# Mutating an antibody Fv against a viral-metagenome fibrinogen C-terminal domain-containing protein

The target, a fibrinogen C-terminal domain-containing protein or one domain of it: MSRGAGRGNVIIDSLPDNKYKVSDVDNAGDPEYCGFLHASGGWYIIEITGGTEYRYAKGDADYATNWTGRAELSYGYYSETF

The starting Fv: VH: EVQLQESGPSLVKPSQTLSLTCSVTGDSISDYGWSWIRKFPGNKLEYMGYIDLNGGTDYHPSLKSRISITRDTSKNQYYLQLNSVTTEDTATYYCARKSGDYWGQGTSVTVSS VL: DIVLTQSPATLSVTPGDSVSLSCRASQSVGLRLHWYQQKSHESPRLLIKYAKTLLSGIPSRFSGSGSGTDFTLSINSVETEDFGMYFCQQGDSDPFTFGGGTKLEIK

Backbone model:
């Protein structure tokens, strides 16, 4: 997963982010995608456009199906998704 | 290769319900989102709405009271139902994958007495 | 609704010319602006997604630029197969909307 220069959104160093673990990364194109999975089956996926714009989708179940269809999900800002 | 094909009536009377089917081959519709888009006379395009891979729907606000998009994953088809049509609903109707990379060939629908 | 304004409405050119088509959004859509081509009696064909990303199989003479509210589709050395309608579409905010289109025609 790529991040913008000088932007420190380090998900793994916050307590809520430590509840989710990275499961899949698609960095072959633009947008890029990074999928996170919680032990309970909850998930979120980050869509990164132009290497600088982050949007989020989340769900409570069916991570594998939603990861497969990641390009088709409805992505919103962090505050709109969580 | 993914292919989409619209089917349904080409002529519908005012006040009736327009029902269209999109048949999809090459992918399972349960893995993607799917849209209905129409083109009016005069080359104006309208994004009518979509059904997402989880079965949730989103509709254009001007159509929300009379549109329904549904799917049947066992037949690999999804559907448009547009109630109470008027002559203003005359258009070419397209089914498409939500990302826009695959489209059906379009079906021309005329609403006339 | 986000209004997308495309200009010019018609662009008449000779094959070999290079052209730019404009799409302006009434509010920012970030990079969530897509370009379609539609030829007579055909379905729309996605050329560019997310402002700048060329779809597989689309000739490299097509390119996109811009972000926010001001976007450009460029065609370097137009070929006869490129004539037709071009639409922009925003996928940032519901309802998704299309621009009114630019007709690219032979001079």

In the starting model, the heavy chain met the target's helical N66, G69 and E72 and the adjoining loop residues L73 and S74. The light chain covered target strand residues E47, T49, E53 and R55, and the loop at D30 and P31. Every structure and binding effect here was computed, and none was measured. Numbering is sequential along each chain.

## Heavy-chain Y50R + S99A

Heavy-chain Y50 hydrogen-bonded to target S74, and heavy-chain S99 to target E72. The Y50R + S99A change seemed to hurt predicted binding. No reliable pose emerged. Alanine lacks serine's hydroxyl and arginine may have fitted poorly, but either could have been responsible.

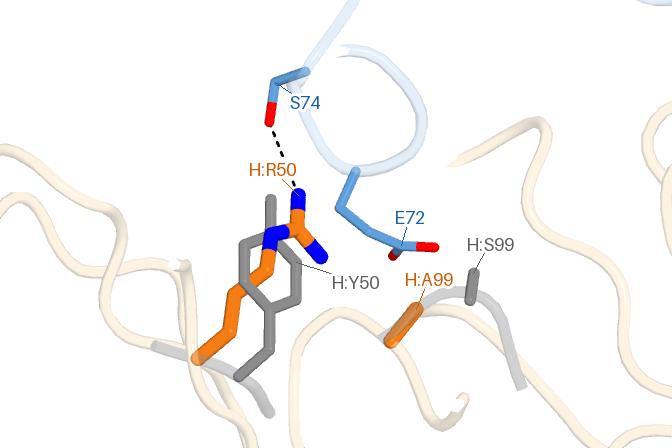
Heavy-chain Y50R + S99A near target E72 and S74, with old side chains gray, new ones orange and target residues blue. Each close-up shows one of several predicted models, with close polar atoms joined by dashes; the description keeps to bonds found in a majority of the models.

## Light-chain L31M

Light-chain L31 lay against target T49 and E53, with a backbone hydrogen bond to E53. The predicted binding outlook for L31M was likely neutral, and the starting Fv remained the working design. Methionine, similarly hydrophobic, reproduced those contacts.

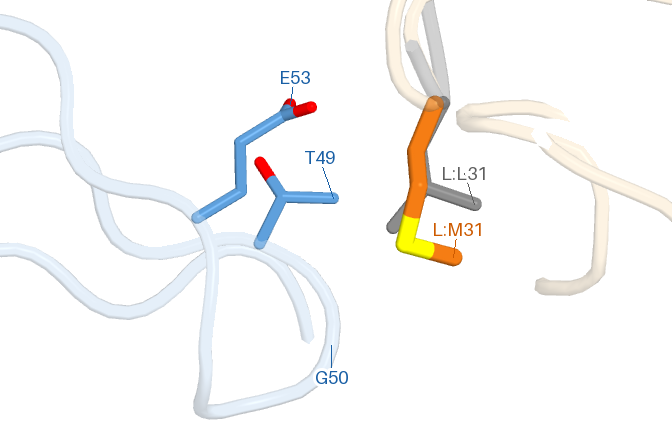
Light-chain L31M beside target T49, G50 and E53.

## Light-chain L31I + T53K + D92Y

Besides L31, this design replaced light-chain T53, which bonded to the backbone of target D30, and light-chain D92, which grazed target R55. Looking at L31I + T53K + D92Y, the computed verdict was unfavorable. The Fv could not be placed confidently, so the cause remained unclear.

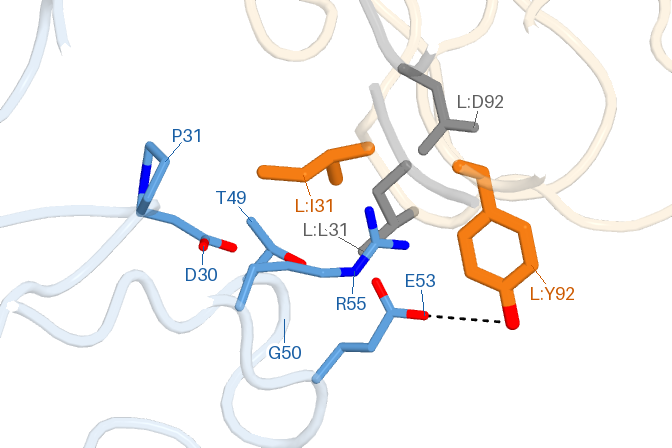
Light-chain L31I and D92Y with target D30, P31, T49, E53 and R55.

## Heavy-chain L53M

Heavy-chain L53, in CDR-H2, rested on target N66, G69 and L73. L53M seemed to do little for predicted binding and was not kept. Methionine also reached target T65, while heavy-chain D31 met target T68 and light-chain T53 packed against target D30, all without evident benefit.

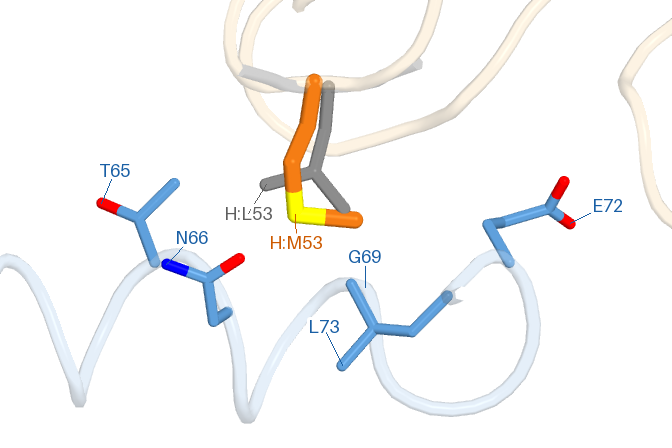
Heavy-chain L53M among target T65, N66, G69, E72 and L73.

## Heavy-chain D58N

Heavy-chain D58 had no persistent target contact. The modelled outlook for D58N was likely neutral, and it was set aside. Asparagine also stayed clear of the target, suggesting that this charge mattered little.

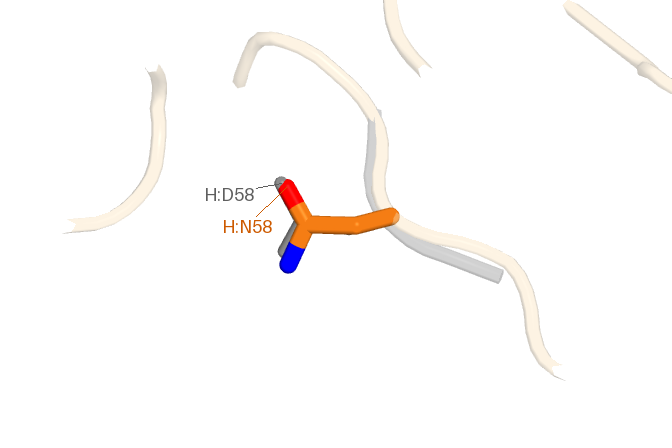
Heavy-chain D58N, with no target residue close enough to draw.

## Light-chain R32N

Light-chain R32 formed salt bridges with target E47 and E53 while lying against the like-charged target R55. For R32N, the predicted verdict was unfavorable. No convincing pose was found; asparagine was perhaps too small to cover this patch of strands.

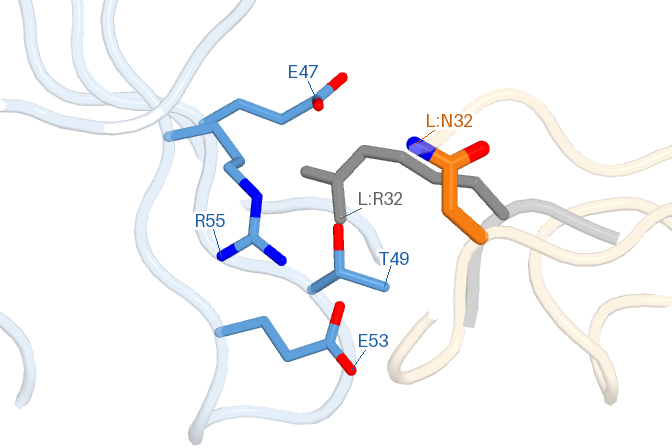
Light-chain R32N facing target E47, T49, E53 and R55.

## Heavy-chain N54S + K98Y

Heavy-chain N54 hydrogen-bonded to target N66, while heavy-chain K98 packed against target E72 and bonded to its backbone and to S74. N54S + K98Y seemed to weaken predicted binding. The pose became uncertain. Tyrosine may have been a poor substitute for a flexible, charged donor, though N54S could also have contributed.

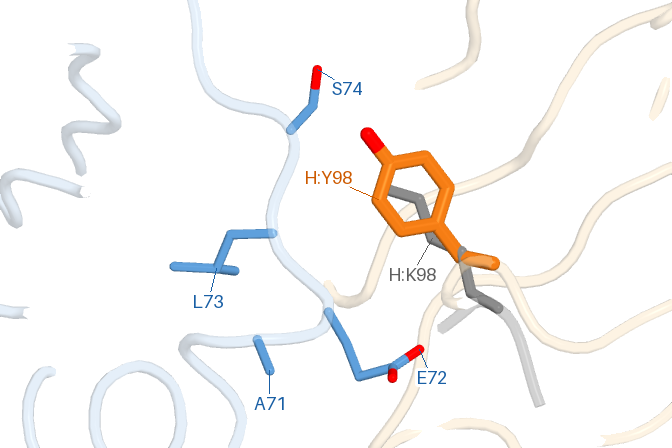
Heavy-chain K98Y beside target A71, E72, L73 and S74.

## Heavy-chain Y32Q + light-chain Y50R + D92F

Heavy-chain Y32 leaned on target E72. Light-chain Y50 covered target P31, E47 and T49 and hydrogen-bonded to E47, while light-chain D92 skimmed target R55. The computed outlook for the trio was likely negative. It gave no dependable pose, plausibly because two aromatic packing surfaces disappeared together.

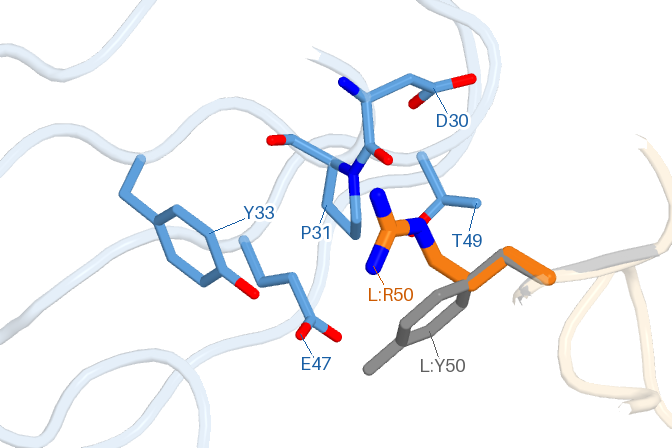
Light-chain Y50R, laid onto the earlier design's pose, near target D30, P31, Y33, E47 and T49.

## Heavy-chain L53P + light-chain R32Y

Heavy-chain L53 sat against the target helix, and light-chain R32 bridged target E47 and E53. Looking at L53P + R32Y, the predicted verdict was favorable, and this became the working design.

The proline packed against target E72 and L73. The tyrosine bonded to target E47 and T49 and lay against E47 and R55. Heavy-chain D31 gained contact with target T68 and D52 a bond to target S74, while the bond from heavy-chain N54 to target N66 and the salt bridge from heavy-chain R97 to target E72 were lost. Tyrosine may have supplied the bulk asparagine lacked without repelling target R55, and proline may have stiffened CDR-H2, but neither was tested alone.

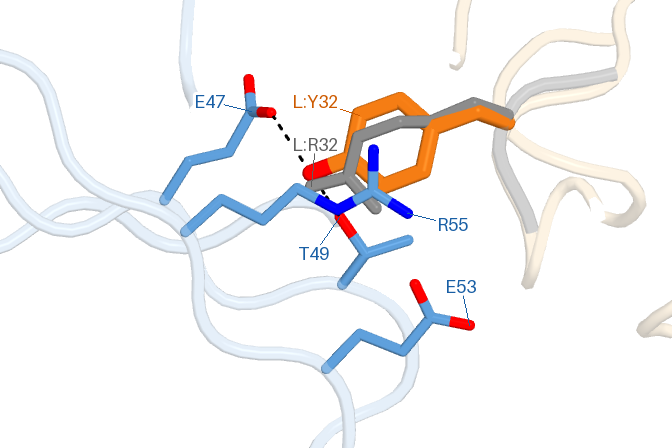
Light-chain R32Y against target E47, T49, E53 and R55.

## Heavy-chain G56K + light-chain D94N

Neither heavy-chain G56 nor light-chain D94 touched the target consistently. G56K + D94N seemed to help predicted binding, and both were carried forward.

The lysine packed against and bonded to target S74, while the asparagine made no lasting contact. Heavy-chain Y50 and D52 added packing on the same target loop, and D52 shifted its bond to the S74 backbone, as heavy-chain K98 lost two hydrogen bonds. Both mutations also made the Fv more positive, which may have suited this acidic target.

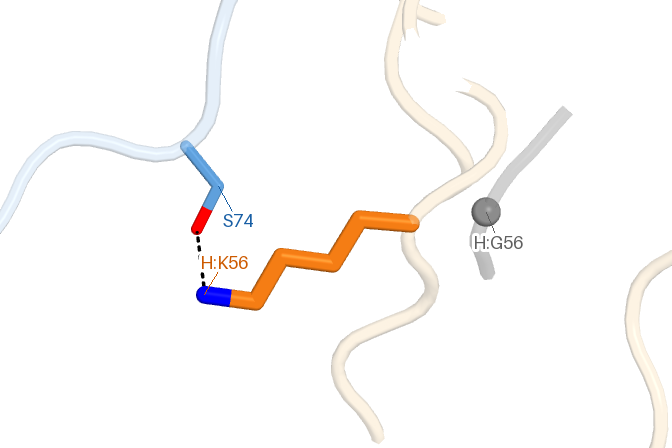
Heavy-chain G56K beside target S74.

## Light-chain G30Y

Light-chain G30, in CDR-L1, only brushed target E53. The predicted outlook for G30Y was likely positive, and it joined the working design. Tyrosine packed against target E53 and hydrogen-bonded to target Y77. Light-chain Y32 also settled against E53, giving up its bonds to target E47 and T49. Covering surface that glycine had left bare probably helped.

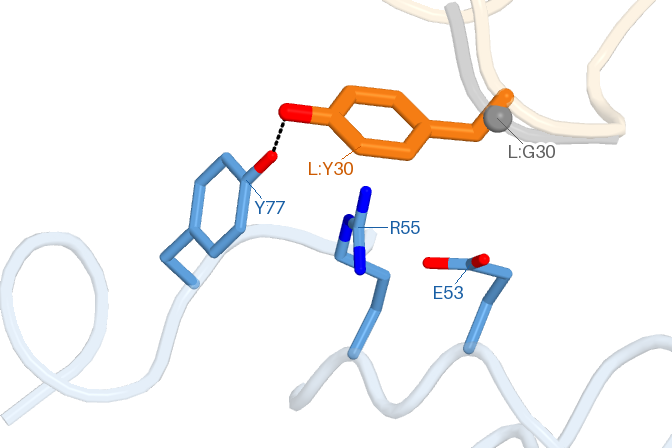
Light-chain G30Y with target E53, R55 and Y77.

## Heavy-chain Y50F

Heavy-chain Y50 now both packed against and bonded to target S74. For Y50F, the computed verdict was neutral, so tyrosine stayed. Phenylalanine kept the packing and heavy-chain D58 picked up a bond to target S74, suggesting that the hydroxyl was replaceable.

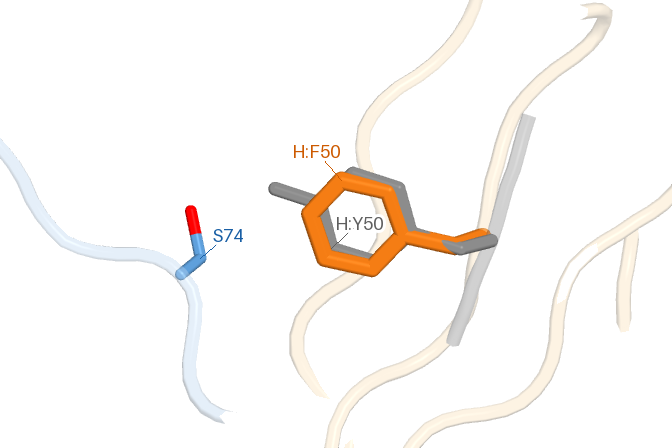
Heavy-chain Y50F next to target S74.

## Heavy-chain P53R + D58V + K98R

Heavy-chain P53 rested on target G69, E72 and L73, D58 had no stable contact, and K98 held target E72 and the L73 backbone. P53R + D58V + K98R seemed to hurt predicted binding badly.

Heavy-chain R53 added bonds to target T65 and N66, but R98 scarcely reached the target and V58 stayed clear. Heavy-chain D31, Y50 and D52 all lost packing. The arginine at 53 may have won its contacts by displacing its neighbors, although no design isolated it.

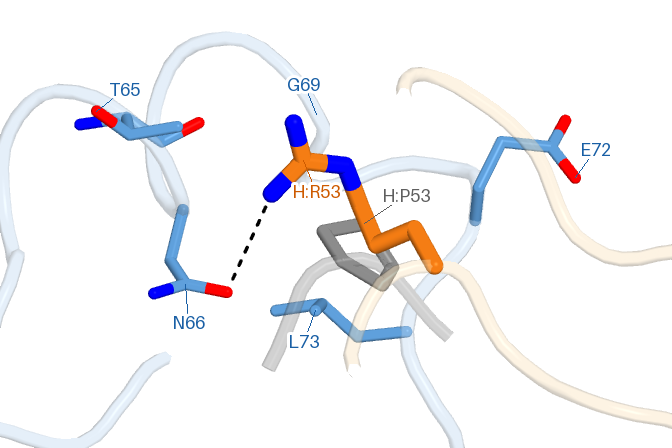
Heavy-chain P53R along target T65, N66, G69, E72 and L73.

## Heavy-chain Y50R + light-chain Y50I

Heavy-chain Y50 engaged target S74, while light-chain Y50 covered target P31 and T49 and bonded to E47. The modelled outlook for Y50R + Y50I was strongly negative. No credible pose remained. Either the heavy-chain arginine, present in a second setback, or loss of the flat light-chain ring could have been responsible.

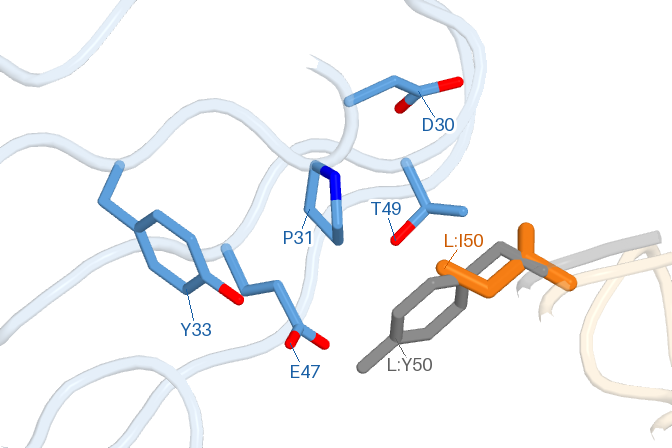
Light-chain Y50I near target D30, P31, Y33, E47 and T49.

## Heavy-chain T57I

Heavy-chain T57, in CDR-H2, made no sustained target contact. Looking at T57I, the predicted verdict was favorable, and the working design took it up. Isoleucine made none either, so the contacts did not explain the gain.

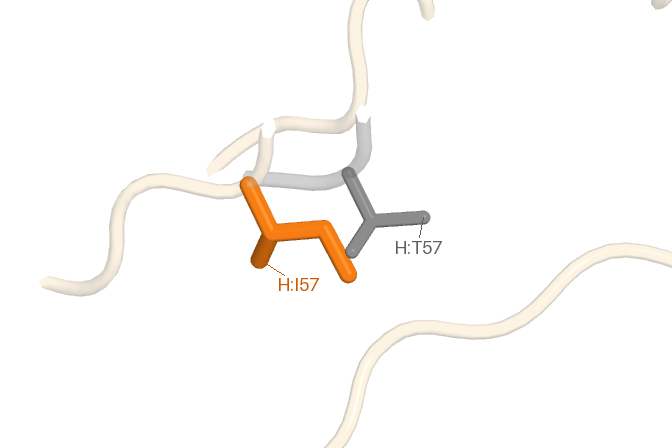
Heavy-chain T57I, with no target residue within drawing range.

## Heavy-chain D31G + S99H

Heavy-chain D31 packed against target T68 and shared a backbone hydrogen bond with target G69. Heavy-chain S99 bonded to target E72 through both backbone and side chain. D31G + S99H seemed to reduce predicted binding sharply.

Glycine barely reached the helix, histidine kept only the backbone bond, and heavy-chain K98 lost its backbone bond to target E72. New bonds from heavy-chain N54 and D58 did not compensate. The grip on the helix had probably loosened at both positions.

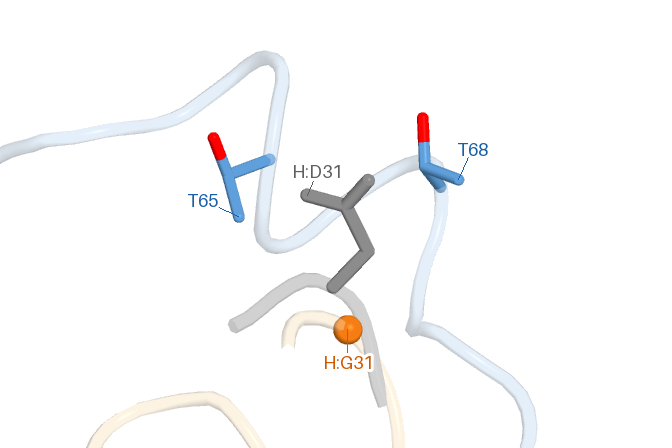
Heavy-chain D31G beside target T65 and T68.

## Heavy-chain D31H + light-chain Y30A + Y50F

Heavy-chain D31 held target T68 and G69, light-chain Y30 engaged target E53 and Y77, and light-chain Y50 bonded to target E47. The computed outlook for these mutations was likely neutral, and none was kept.

Histidine preserved the helix contacts and added target T65. Alanine still touched target E53, and phenylalanine covered target P31, E47 and T49. Both tyrosine hydrogen bonds therefore looked dispensable, unless the histidine masked their loss.

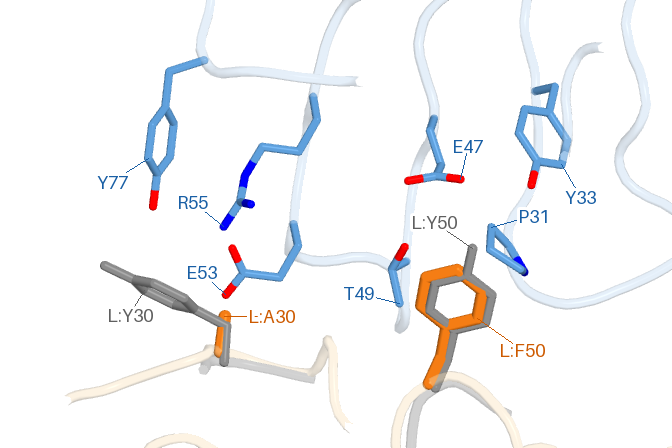
Light-chain Y30A and Y50F with target P31, E47, T49, E53 and Y77.

## Heavy-chain D31E + Y50S + K98R

Heavy-chain D31 contacted target T68 and G69, Y50 met target S74, and K98 held target E72 and L73. For D31E + Y50S + K98R, the predicted verdict was favorable, and all three were kept.

Glutamate extended the packing to target T65, while serine had no steady contact. Heavy-chain R98 bonded to the target E72 and L73 backbones and to S74, which heavy-chain D58 also reached. Since K98R had earlier accompanied a large loss, context apparently mattered: the smaller residue at 50 may have made room for it.

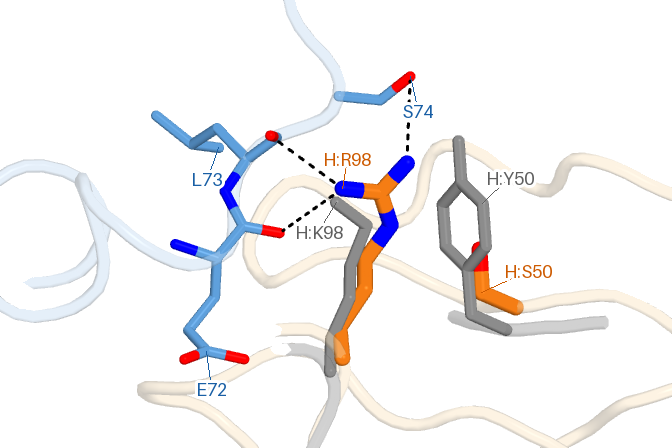
Heavy-chain Y50S and K98R around target E72, L73 and S74.

## The resulting Fv

That design was the best overall, with a confidently modelled interface and predicted binding far better than at the start. It carried heavy-chain D31E + Y50S + L53P + G56K + T57I + K98R and light-chain G30Y + R32Y + D94N.

Its sequence: VH: EVQLQESGPSLVKPSQTLSLTCSVTGDSISEYGWSWIRKFPGNKLEYMGSIDPNGKIDYHPSLKSRISITRDTSKNQYYLQLNSVTTEDTATYYCARRSGDYWGQGTSVTVSS VL: DIVLTQSPATLSVTPGDSVSLSCRASQSVYLYLHWYQQKSHESPRLLIKYAKTLLSGIPSRFSGSGSGTDFTLSINSVETEDFGMYFCQQGDSNPFTFGGGTKLEIK

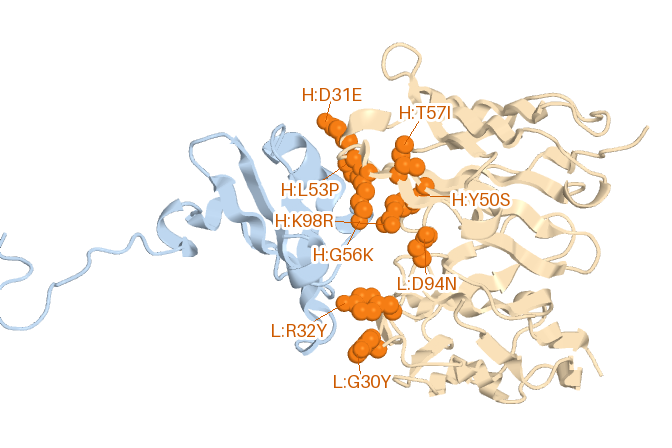
The whole final complex, with the target pale blue, the Fv pale orange and side chains differing from the start as orange spheres.

## What this target wants from a binder

The predictions favored surrounding target E72, L73 and S74. Heavy-chain Y32 and R97 supplied packing and a salt bridge at E72, with S99 and a long basic residue at 98 providing hydrogen bonds. Heavy-chain D52, K56 and D58 offered polar partners to S74. Along the target helix, the models favored proline at heavy-chain 53, N54 beside target N66, and a side chain at heavy-chain 31 able to reach target T68.

On the strands, they favored broad packing: tyrosine at light-chain 32, a hydrophobic residue at 31, an aromatic ring at 50, and tyrosine over glycine at 30, though alanine there was tolerated in combination. Light-chain D92 ended up paired with target R55.

The predictions argued against light-chain R32N. More tentatively, because these came only in combinations, they disfavored arginine at heavy-chain 50 or 53, glycine at heavy-chain 31, tyrosine at heavy-chain 98, replacing heavy-chain S99, removing the ring at light-chain 50, and aromatics at light-chain 92.